Interviewer: How does the starting nanobody sit on its target, an HNH domain-containing protein from Eubacteriales?

Target: MLKRQRPVRSHHGVVFRTNSANKKRLATDFSHRCGYCDDLDFYAGGYTVYQVEHFAPESKFPDLKYDYDNLIYACPWCNRAKWDKWPSDDPKKNIIGNIGFVDPCTDEYFLHLDRNEDGSIKCLSPLGKYMYDTLHLHLKRHEVIHNIDKLKEAHDRLERNIEEDKEAGKDISVKIATKQLIDDQFFKYYNLLQKLAQEIT

Starting design: QVKLEESGGGLVQAGGSLRLSCAASGRIGSNSANGWFRQTPGKERELVAAIYSSRGFTHYADSVKGRFTISRDNAKSTVYLQMNSLKPEDTAVYYCAAIDIFSIKYYWGPGTQVTVSS

In silico complex, binder last:
Amino acid sequence: MLKRQRPVRSHHGVVFRTNSANKKRLATDFSHRCGYCDDLDFYAGGYTVYQVEHFAPESKFPDLKYDYDNLIYACPWCNRAKWDKWPSDDPKKNIIGNIGFVDPCTDEYFLHLDRNEDGSIKCLSPLGKYMYDTLHLHLKRHEVIHNIDKLKEAHDRLERNIEEDKEAGKDISVKIATKQLIDDQFFKYYNLLQKLAQEIT
Amino acid sequence: QVKLEESGGGLVQAGGSLRLSCAASGRIGSNSANGWFRQTPGKERELVAAIYSSRGFTHYADSVKGRFTISRDNAKSTVYLQMNSLKPEDTAVYYCAAIDIFSIKYYWGPGTQVTVSS
């Protein structure tokens, strides 16, 4: 599954007339994750670096600038890749044929994009392929961050489970070895993320 | 359920080689690893080698680094352990494992005996 949970907007229409006020609410509504790639903002520059993305682009549809139903919490990679791309002259015509974008707050988003077993993003449809290519969802950073995030969660869960077993007097040797494996994999992905951050493109 | 079956164990002289195979049936979820553990009587199971499902990153116990190689053939659903330069202290029952690291669930094969004579 591409996302842990579907983001749900807590507001509708124009409520706040600044990007900063909207961004604060969007970060909570999106669980600090990019609406398109699902990357947690912690691993990708944090709250201050993540952006208010205008689903229907501001440059083409300025009347929607503060319409909360048009706003997405996005990482700079997805925001920059999308830019002002839109398939029509109508903000309500977000899809024409196999070209366009699906609002990540809808269940429809998951009909088009998913994850491979290795954590890389995969396409489920021709429209999914368009979004994948256009949003640069092929970038290795998305796979790497997904794995770091999952390994961190696995580490924390296993550590609690080991502590419970210790208190119960159970043998923990296999779980200790598993924790060492998880930690080793985490640092291999961490080093890969560091290498990706040093690449020019 | 995942079912695992080891093969390739046996008796070998020190310095020799063996190749263990682990055939898997059934599916484990994403964020999983395949590995080999070993156990001698009266001791706890010890992780020998593992391969992570994602990018195929490997992990080895210090005692076997440079001598053992884990690999996986996804088309055959089989995990291998190539054991070279075997020592008497490698004598153990070797268990294939599938590990769901997210749910903390383990699937074990029945084990295969490896005996290294001096």

Designer: Its CDR2, CDR3 and framework lie against target helices, while CDR1 reaches a loop at Glu117. All structures and binding changes here are computed, not measured. Numbering is sequential along each chain; the residues I name from 117 upward are the target's, and lower ones are the binder's.

Interviewer: CDR3's Ile101 touches Ile182, and Phe102 meets Glu153 and Arg157. In CDR1, Asn31 grazes Lys150 and Ile28 has no steady partner. Would I28H, N31Q, I101S and F102Y make a stronger or weaker binder?

Designer: Weaker, by prediction. Tyr102 reaches Lys150, but Ser101 only brushes Ala154 and Ile182. Lost hydrophobic packing may contribute.

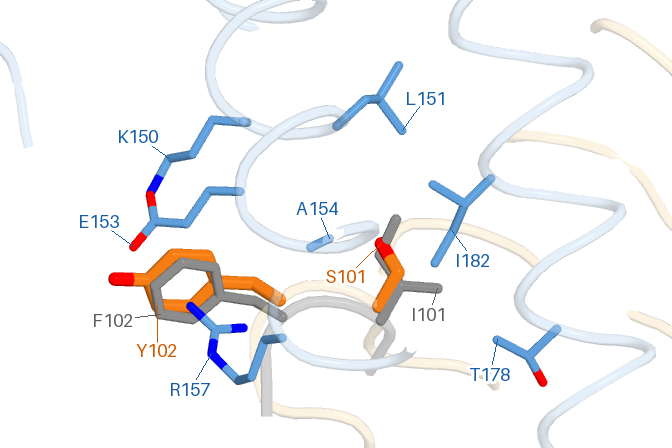
F102Y and I101S, with old side chains gray, new ones orange, and target residues, including Lys150 and Ile182, blue. Here and below, any dashes link polar atoms that lie close in one sampled model; some don't hold up in repeat predictions, and the text doesn't count them.

Interviewer: CDR1's Ser30 touches Glu117, while Asn34 lacks a steady contact. Does S30I with N34V, I101L and F102H at least match the start?

Designer: It is predicted to surpass it, becoming the best design so far. Ile30 keeps Glu117, Leu101 keeps Ile182, and His102 retains a backbone hydrogen bond to Arg157. Binder Arg27 gains a salt bridge to Glu117. This variant alone cannot apportion the credit.

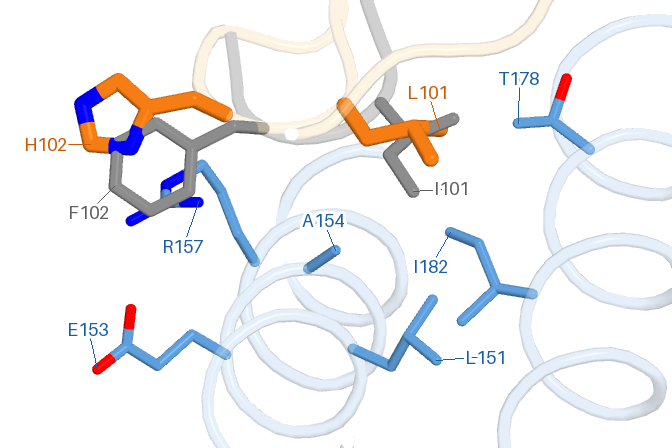
I101L and F102H near target Arg157 and Ile182.

Interviewer: In CDR3, Leu101 touches Ile182, Ile104 meets Arg157 and Leu158, and Tyr106 meets Val174, Lys175 and Thr178. How do L101Y, I104F and Y106T change affinity?

Designer: They probably lower it greatly. The prediction settles on no reliable pose, so new contacts are unknown. Two larger rings may crowd the helices.

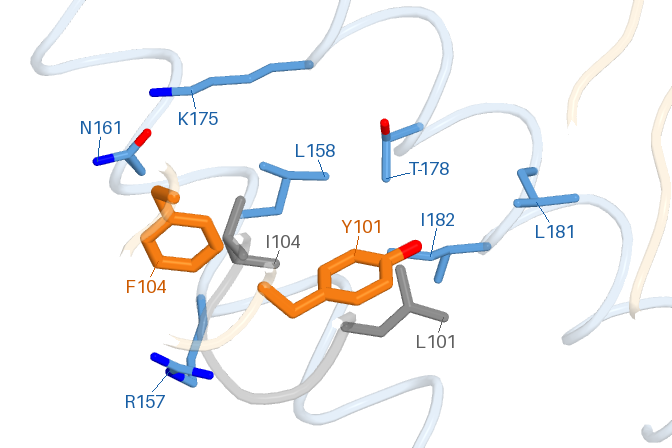
I104F and L101Y with target Leu158 and Ile182.

Interviewer: His102 offers just that backbone bond to Arg157. What's the binding outcome of H102Y?

Designer: A predicted improvement, which carries forward. Tyr102 keeps the bond, rests against Lys150 and Leu151, and hydrogen-bonds to Asn147. Its larger ring plausibly covers this helix better.

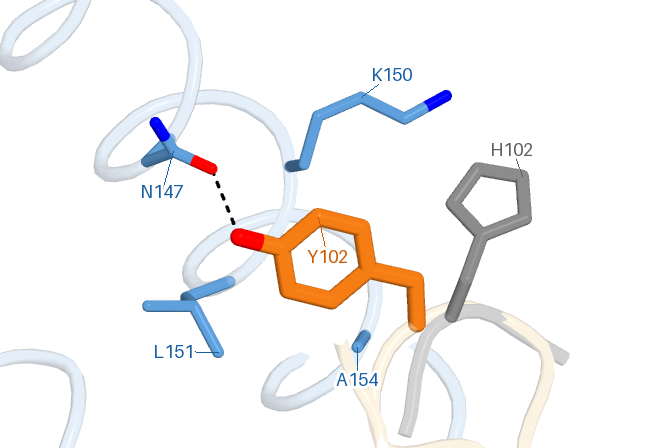
H102Y near target Asn147, Lys150 and Leu151, with the old binder laid onto the new pose.

Interviewer: CDR1's Gly29 grazes Glu117. In CDR2, Ser53 has no steady partner and Ser54 hydrogen-bonds to Gln185. Would G29S, S53L and S54A, with Y102F, compromise the hold?

Designer: Unlikely; the modelled hold stays about the same, and the variant is not adopted. Ala54 and Phe102 lose their side-chain hydrogen bonds, but the ring still covers Lys150 and Leu151, suggesting that the hydroxyl at 102 is dispensable.

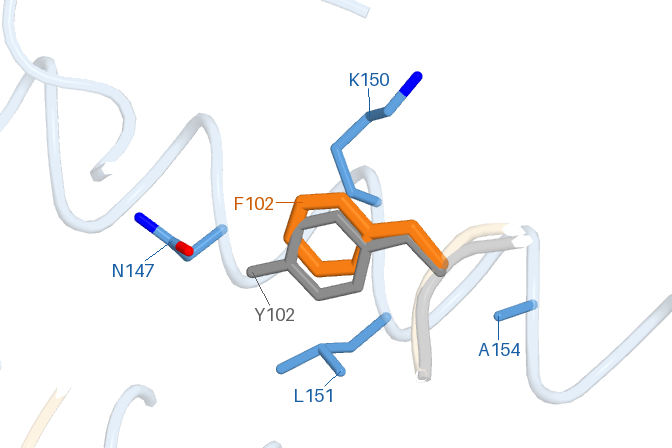
Y102F beside target Asn147, Lys150 and Leu151.

Interviewer: Asn31 bonds to Glu117's backbone, Ser54 to Gln185 and Tyr102 to Asn147, while Leu101 touches Ile182. Would N31R, S54Y, L101F and Y102L be stronger or weaker?

Designer: Neither; predicted binding is comparable, so nothing carries forward. Arg31 takes over the Asn147 bond, Tyr54 lies against Gln185, Lys188 and Tyr189, Phe101 meets Leu181 and Ile182, and Leu102 touches Lys150. Gains may offset losses.

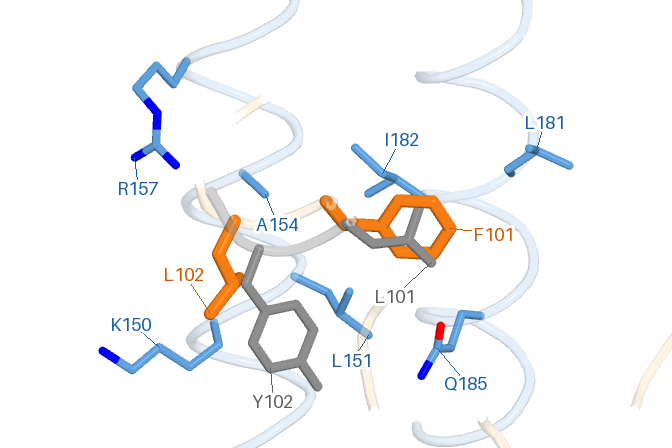
L101F and Y102L near target Lys150, Leu181 and Ile182.

Interviewer: CDR2's Phe57 leans on Lys188, Tyr102 on Lys150 and Leu151, and Tyr106 on Val174 and Thr178. Does F57Q with Y102S and Y106D match the best design so far?

Designer: No, it is predicted to fall far short. Gln57 still meets Lys188, but Ser102 keeps only its backbone bond and Asp106 hardly reaches Val174. Lost packing and a charge beside a hydrophobic residue are plausible causes.

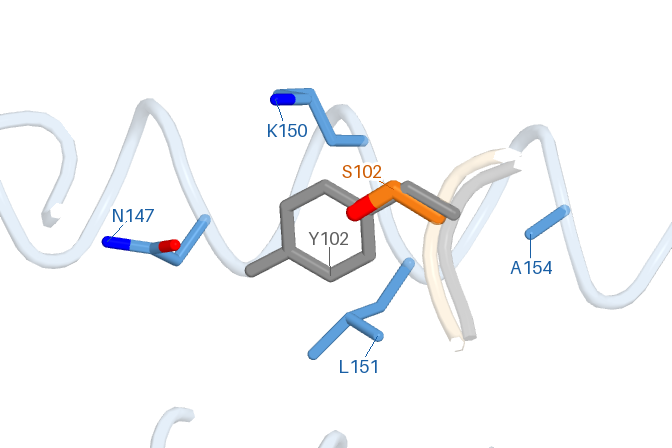
Y102S beside target Lys150 and Leu151.

Interviewer: Ile30 contacts Glu117 and Asp118, CDR2's Ala50 touches Leu181, Phe57 meets Lys188, and Ile104 meets Leu158. How do I30V, A50R, F57Y and I104L change affinity?

Designer: They lower the expected affinity. Those contacts persist, and Arg50 bonds to Ala177's backbone, but framework Leu47 loses Leu181 and Ser54 loses its Gln185 bond. The long arginine may disturb its neighbours.

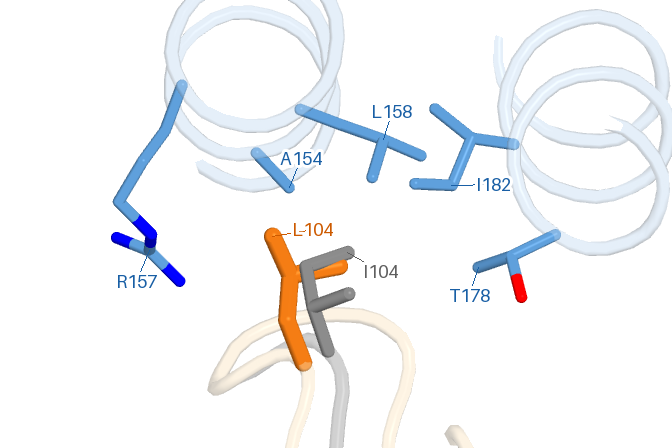
I104L near target Arg157 and Leu158.

Interviewer: CDR3's Ser103 skims Arg157, beside Tyr102 on its helix and Leu101 on Ile182. What's the outcome of L101V, Y102S and S103R?

Designer: A reduction in computed binding. Val101 keeps Ile182 and Arg103 adds little, while Ser102 gives up Asn147, Lys150 and Leu151. Losing the ring is again a likely contributor.

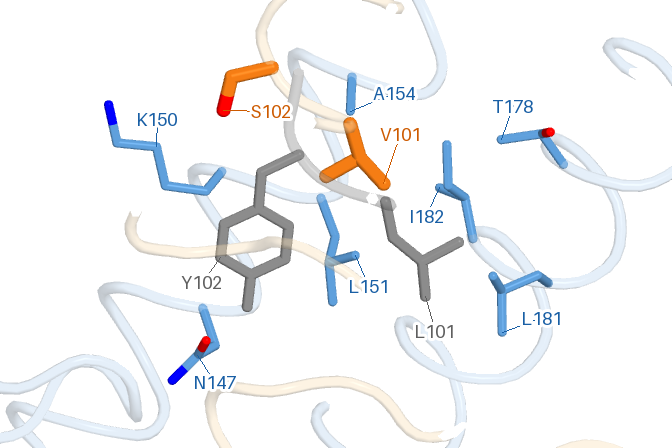
Y102S and L101V near target Lys150, Leu151 and Ile182.

Interviewer: Leu101, Ile104 and Tyr106 together cover Ile182, Leu158, Val174 and Thr178. Would L101T, I104V and Y106L compromise the hold?

Designer: Yes, severely, in the prediction. Thr101 keeps Ile182 and Val104 touches Ala154, Leu158 and Ile182, but Leu106 makes only glancing contact, and framework Phe37 loses Val174. Shrinking three side chains together may loosen the fit.

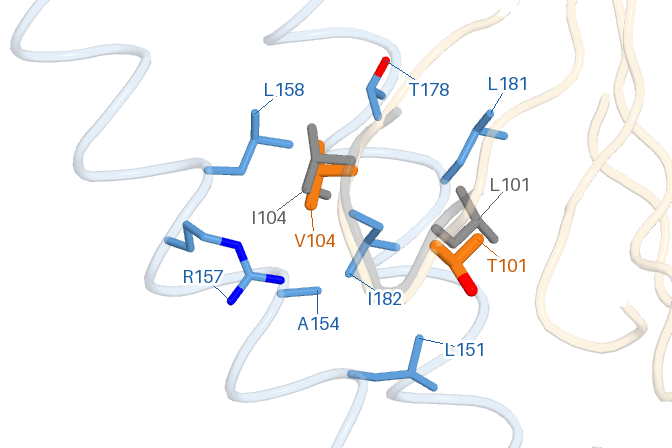
I104V and L101T near target Ala154, Leu158 and Ile182.

Interviewer: With Leu101 resting on Ile182, would L101I alone give a stronger or weaker binder?

Designer: A weaker one is predicted. Ile101 touches Leu151 and Gln185 as well as Ile182, so the contacts don't explain it. Perhaps branching next to the backbone suits this position less well.

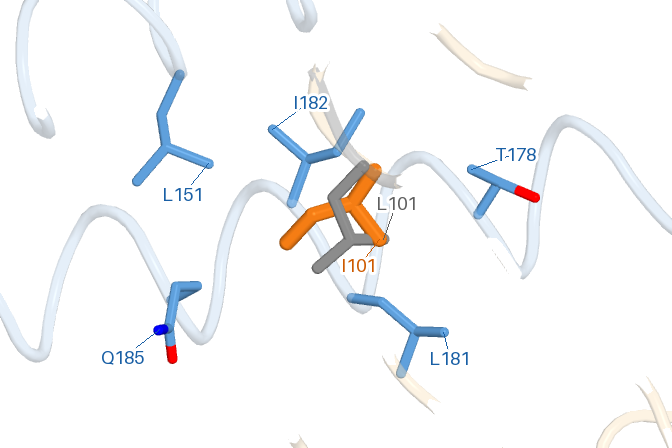
L101I among target Leu151, Ile182 and Gln185.

Interviewer: Gly29 grazes Glu117, CDR2's His59 lies on Gln180 and Leu181, and CDR3's Ile99 brushes Thr178 and Leu181. Is G29D with H59R and I99V at least as good as the best design so far?

Designer: No, its computed binding is far worse. Arg59 forms a salt bridge with Asp184 but leaves Gln180 and Leu181, and Val99 only skims Thr178. Asp29 sits near Glu117, and repulsion may explain why Ile30 loses its backbone bond there.

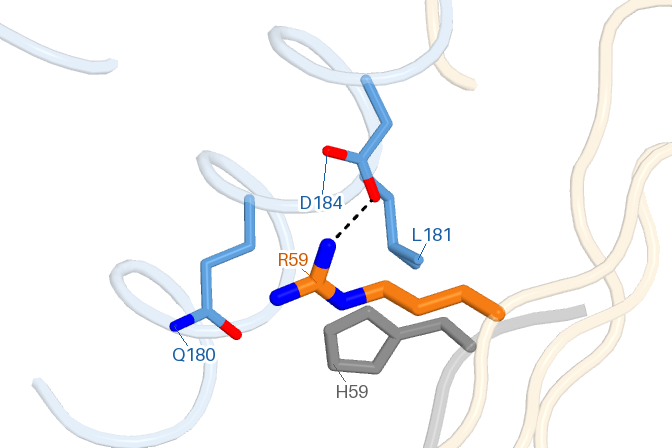
H59R near target Gln180, Leu181 and Asp184.

Interviewer: Take Gly29 and His59 again, with Phe57 on Lys188 and Tyr106 hydrogen-bonded to Thr178. How do G29T, F57M, H59M and Y106F change affinity?

Designer: They are expected to lower it. The packing survives and Met59 adds Asp184, but Phe106 cannot make the Thr178 bond. The contacts don't establish which substitution is responsible.

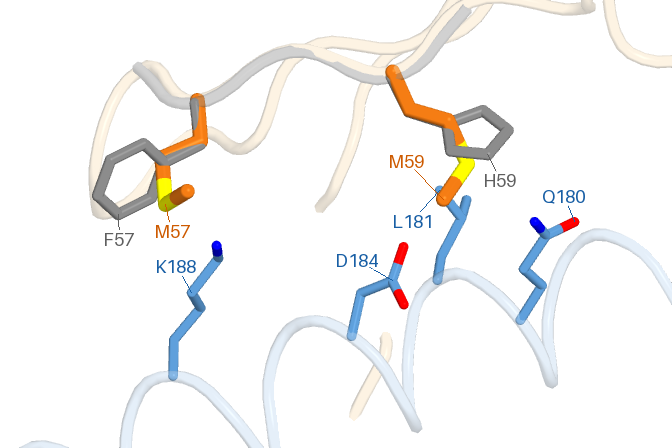
H59M and F57M near target Leu181, Asp184 and Lys188.

Interviewer: Back to Leu101 against Ile182: what's the binding outcome of L101G?

Designer: A large predicted reduction. Gly101 scarcely reaches Ala154 and Ile182, while Leu47's packing and Tyr52's hydrogen bond at Leu181 disappear. Glycine probably leaves a cavity and makes the loop more flexible.

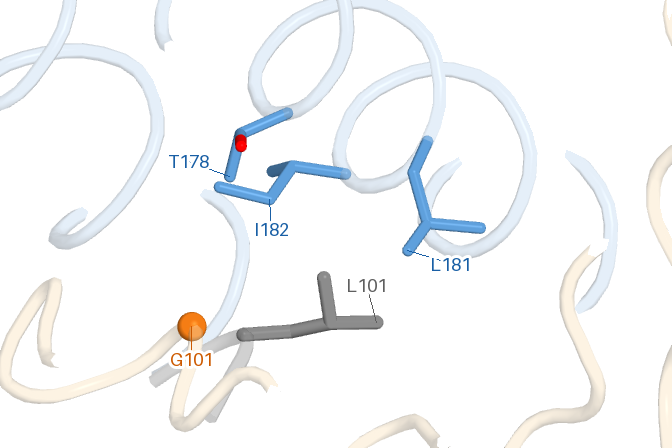
L101G beside target Thr178, Leu181 and Ile182.

Interviewer: CDR2's Arg55 now just brushes Leu192, Ser103 skims Arg157, and Tyr102 bonds to Asn147. Would R55D, Y102H and S103E compromise the hold?

Designer: Unlikely; the modelled hold tightens, making this the best design so far. Asp55 forms a salt bridge with Lys188. Glu103 forms another with Lys150 and takes over the backbone bond to Arg157. His102 loses Asn147 but keeps Lys150 and Leu151. Since histidine alone trails tyrosine, I infer that the charge pairs help, though neither is isolated.

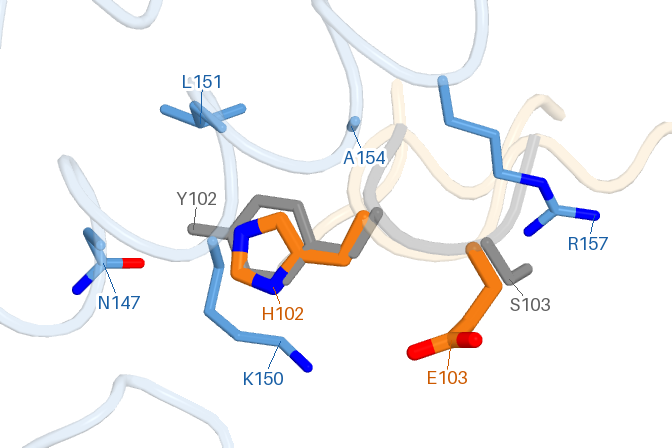
Y102H and S103E near target Lys150, Leu151 and Arg157.

Interviewer: Ser54 still hydrogen-bonds to Gln185. Would S54Y be stronger or weaker?

Designer: Neither, by prediction, so serine stays. Tyr54 trades that bond for packing against Tyr189, apparently an even exchange.

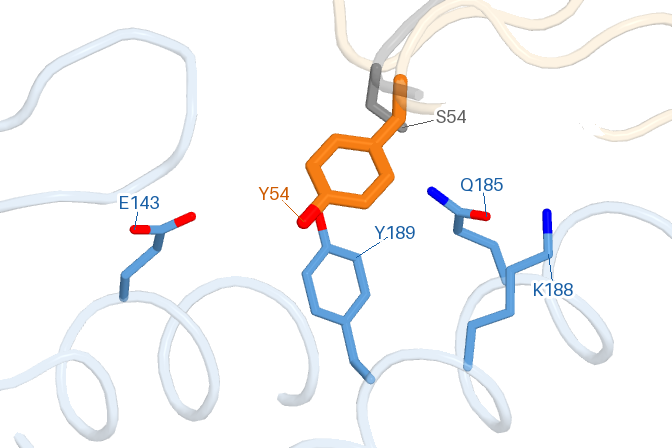
S54Y near target Gln185 and Tyr189.

Interviewer: Tyr106 covers Val174 and bonds to Thr178. Does Y106L alone measure up to the best design so far?

Designer: Yes, it is predicted to match it, though tyrosine stays. Leu106 only grazes both residues, so the ring and its bond seem dispensable here. That suggests the earlier losses involving 106 owe something to their other substitutions.

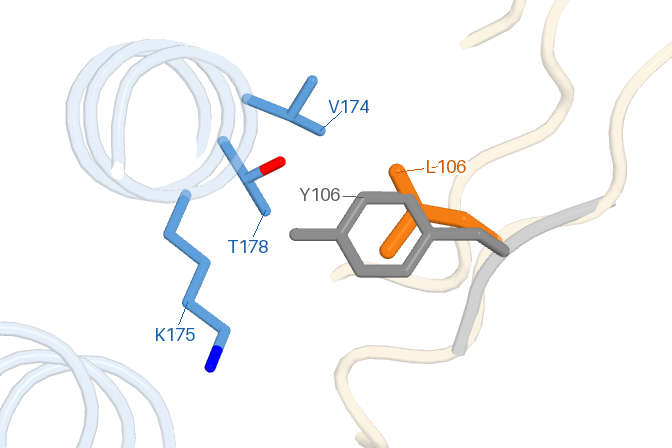
Y106L beside target Val174 and Thr178.

Interviewer: Ala50 touches Leu181, Asp55 pairs with Lys188, Phe57 brushes that lysine, and Leu101 meets Ile182. How do A50G, D55E, F57Y and L101Y change affinity?

Designer: Predicted affinity drops sharply, and the pose shifts. Gly50 nearly loses Leu181, Glu55 pairs with Lys140 but approaches Glu143, and Tyr57 meets Lys188 and Tyr189. Tyr101 spans Leu151, Ala154, Thr178 and Ile182 and bonds to Gln185. Its bulk may displace the binder despite those added contacts.

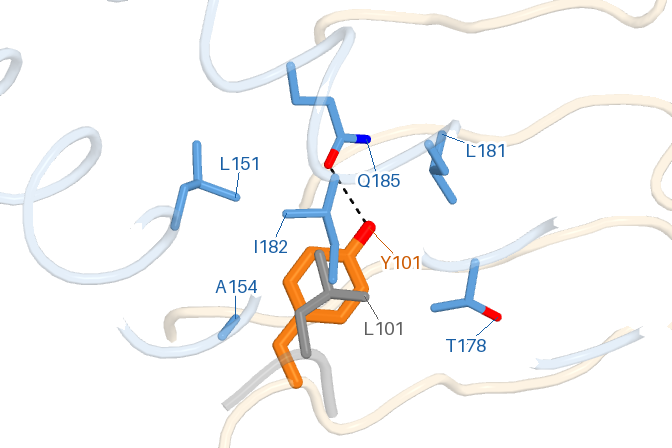
L101Y near target Leu151, Ile182 and Gln185, with the old binder laid onto the new pose.

Interviewer: Which design is best overall?

Designer: The one carrying S30I, N34V, R55D, I101L, F102H and S103E. It is predicted to bind far better than the start, with a confidently modelled interface.

Final design: QVKLEESGGGLVQAGGSLRLSCAASGRIGINSAVGWFRQTPGKERELVAAIYSSDGFTHYADSVKGRFTISRDNAKSTVYLQMNSLKPEDTAVYYCAAIDLHEIKYYWGPGTQVTVSS

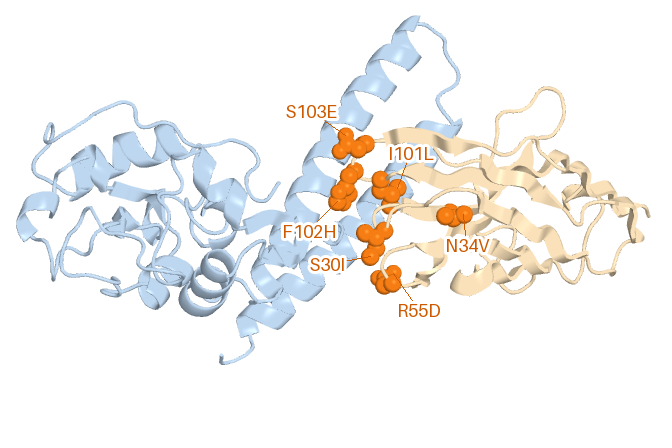
The final complex, with the target pale blue, the binder pale orange and side chains that differ from the start as orange spheres.

Interviewer: What does this target want from a binder?

Designer: The predictions favor hydrophobic cover for its helices. The clearest preference is leucine at 101 against Ile182: isoleucine is worse and glycine far worse, while phenylalanine is tolerated in one combination. Around it, Ile104 covers Ala154 and Leu158; Leu47, Ala50, Tyr52 and His59 surround Leu181; and framework Phe37 and Trp108 cover Val174.

At 102, they favor a side chain that packs against Lys150, ideally Leu151 too. Tyrosine beats histidine in isolation, though histidine serves alongside Asp55 and Glu103, acids that face Lys188 and Lys150. CDR1 holds Glu117 through Arg27, Ile30 and Asn31, and positions 54 and 106 allow some latitude.

On the weaker evidence of combined substitutions, the predictions discourage serine at 102, tyrosine or small polar residues at 101, arginine at 50, and an acid at 29 beside the target's Glu117.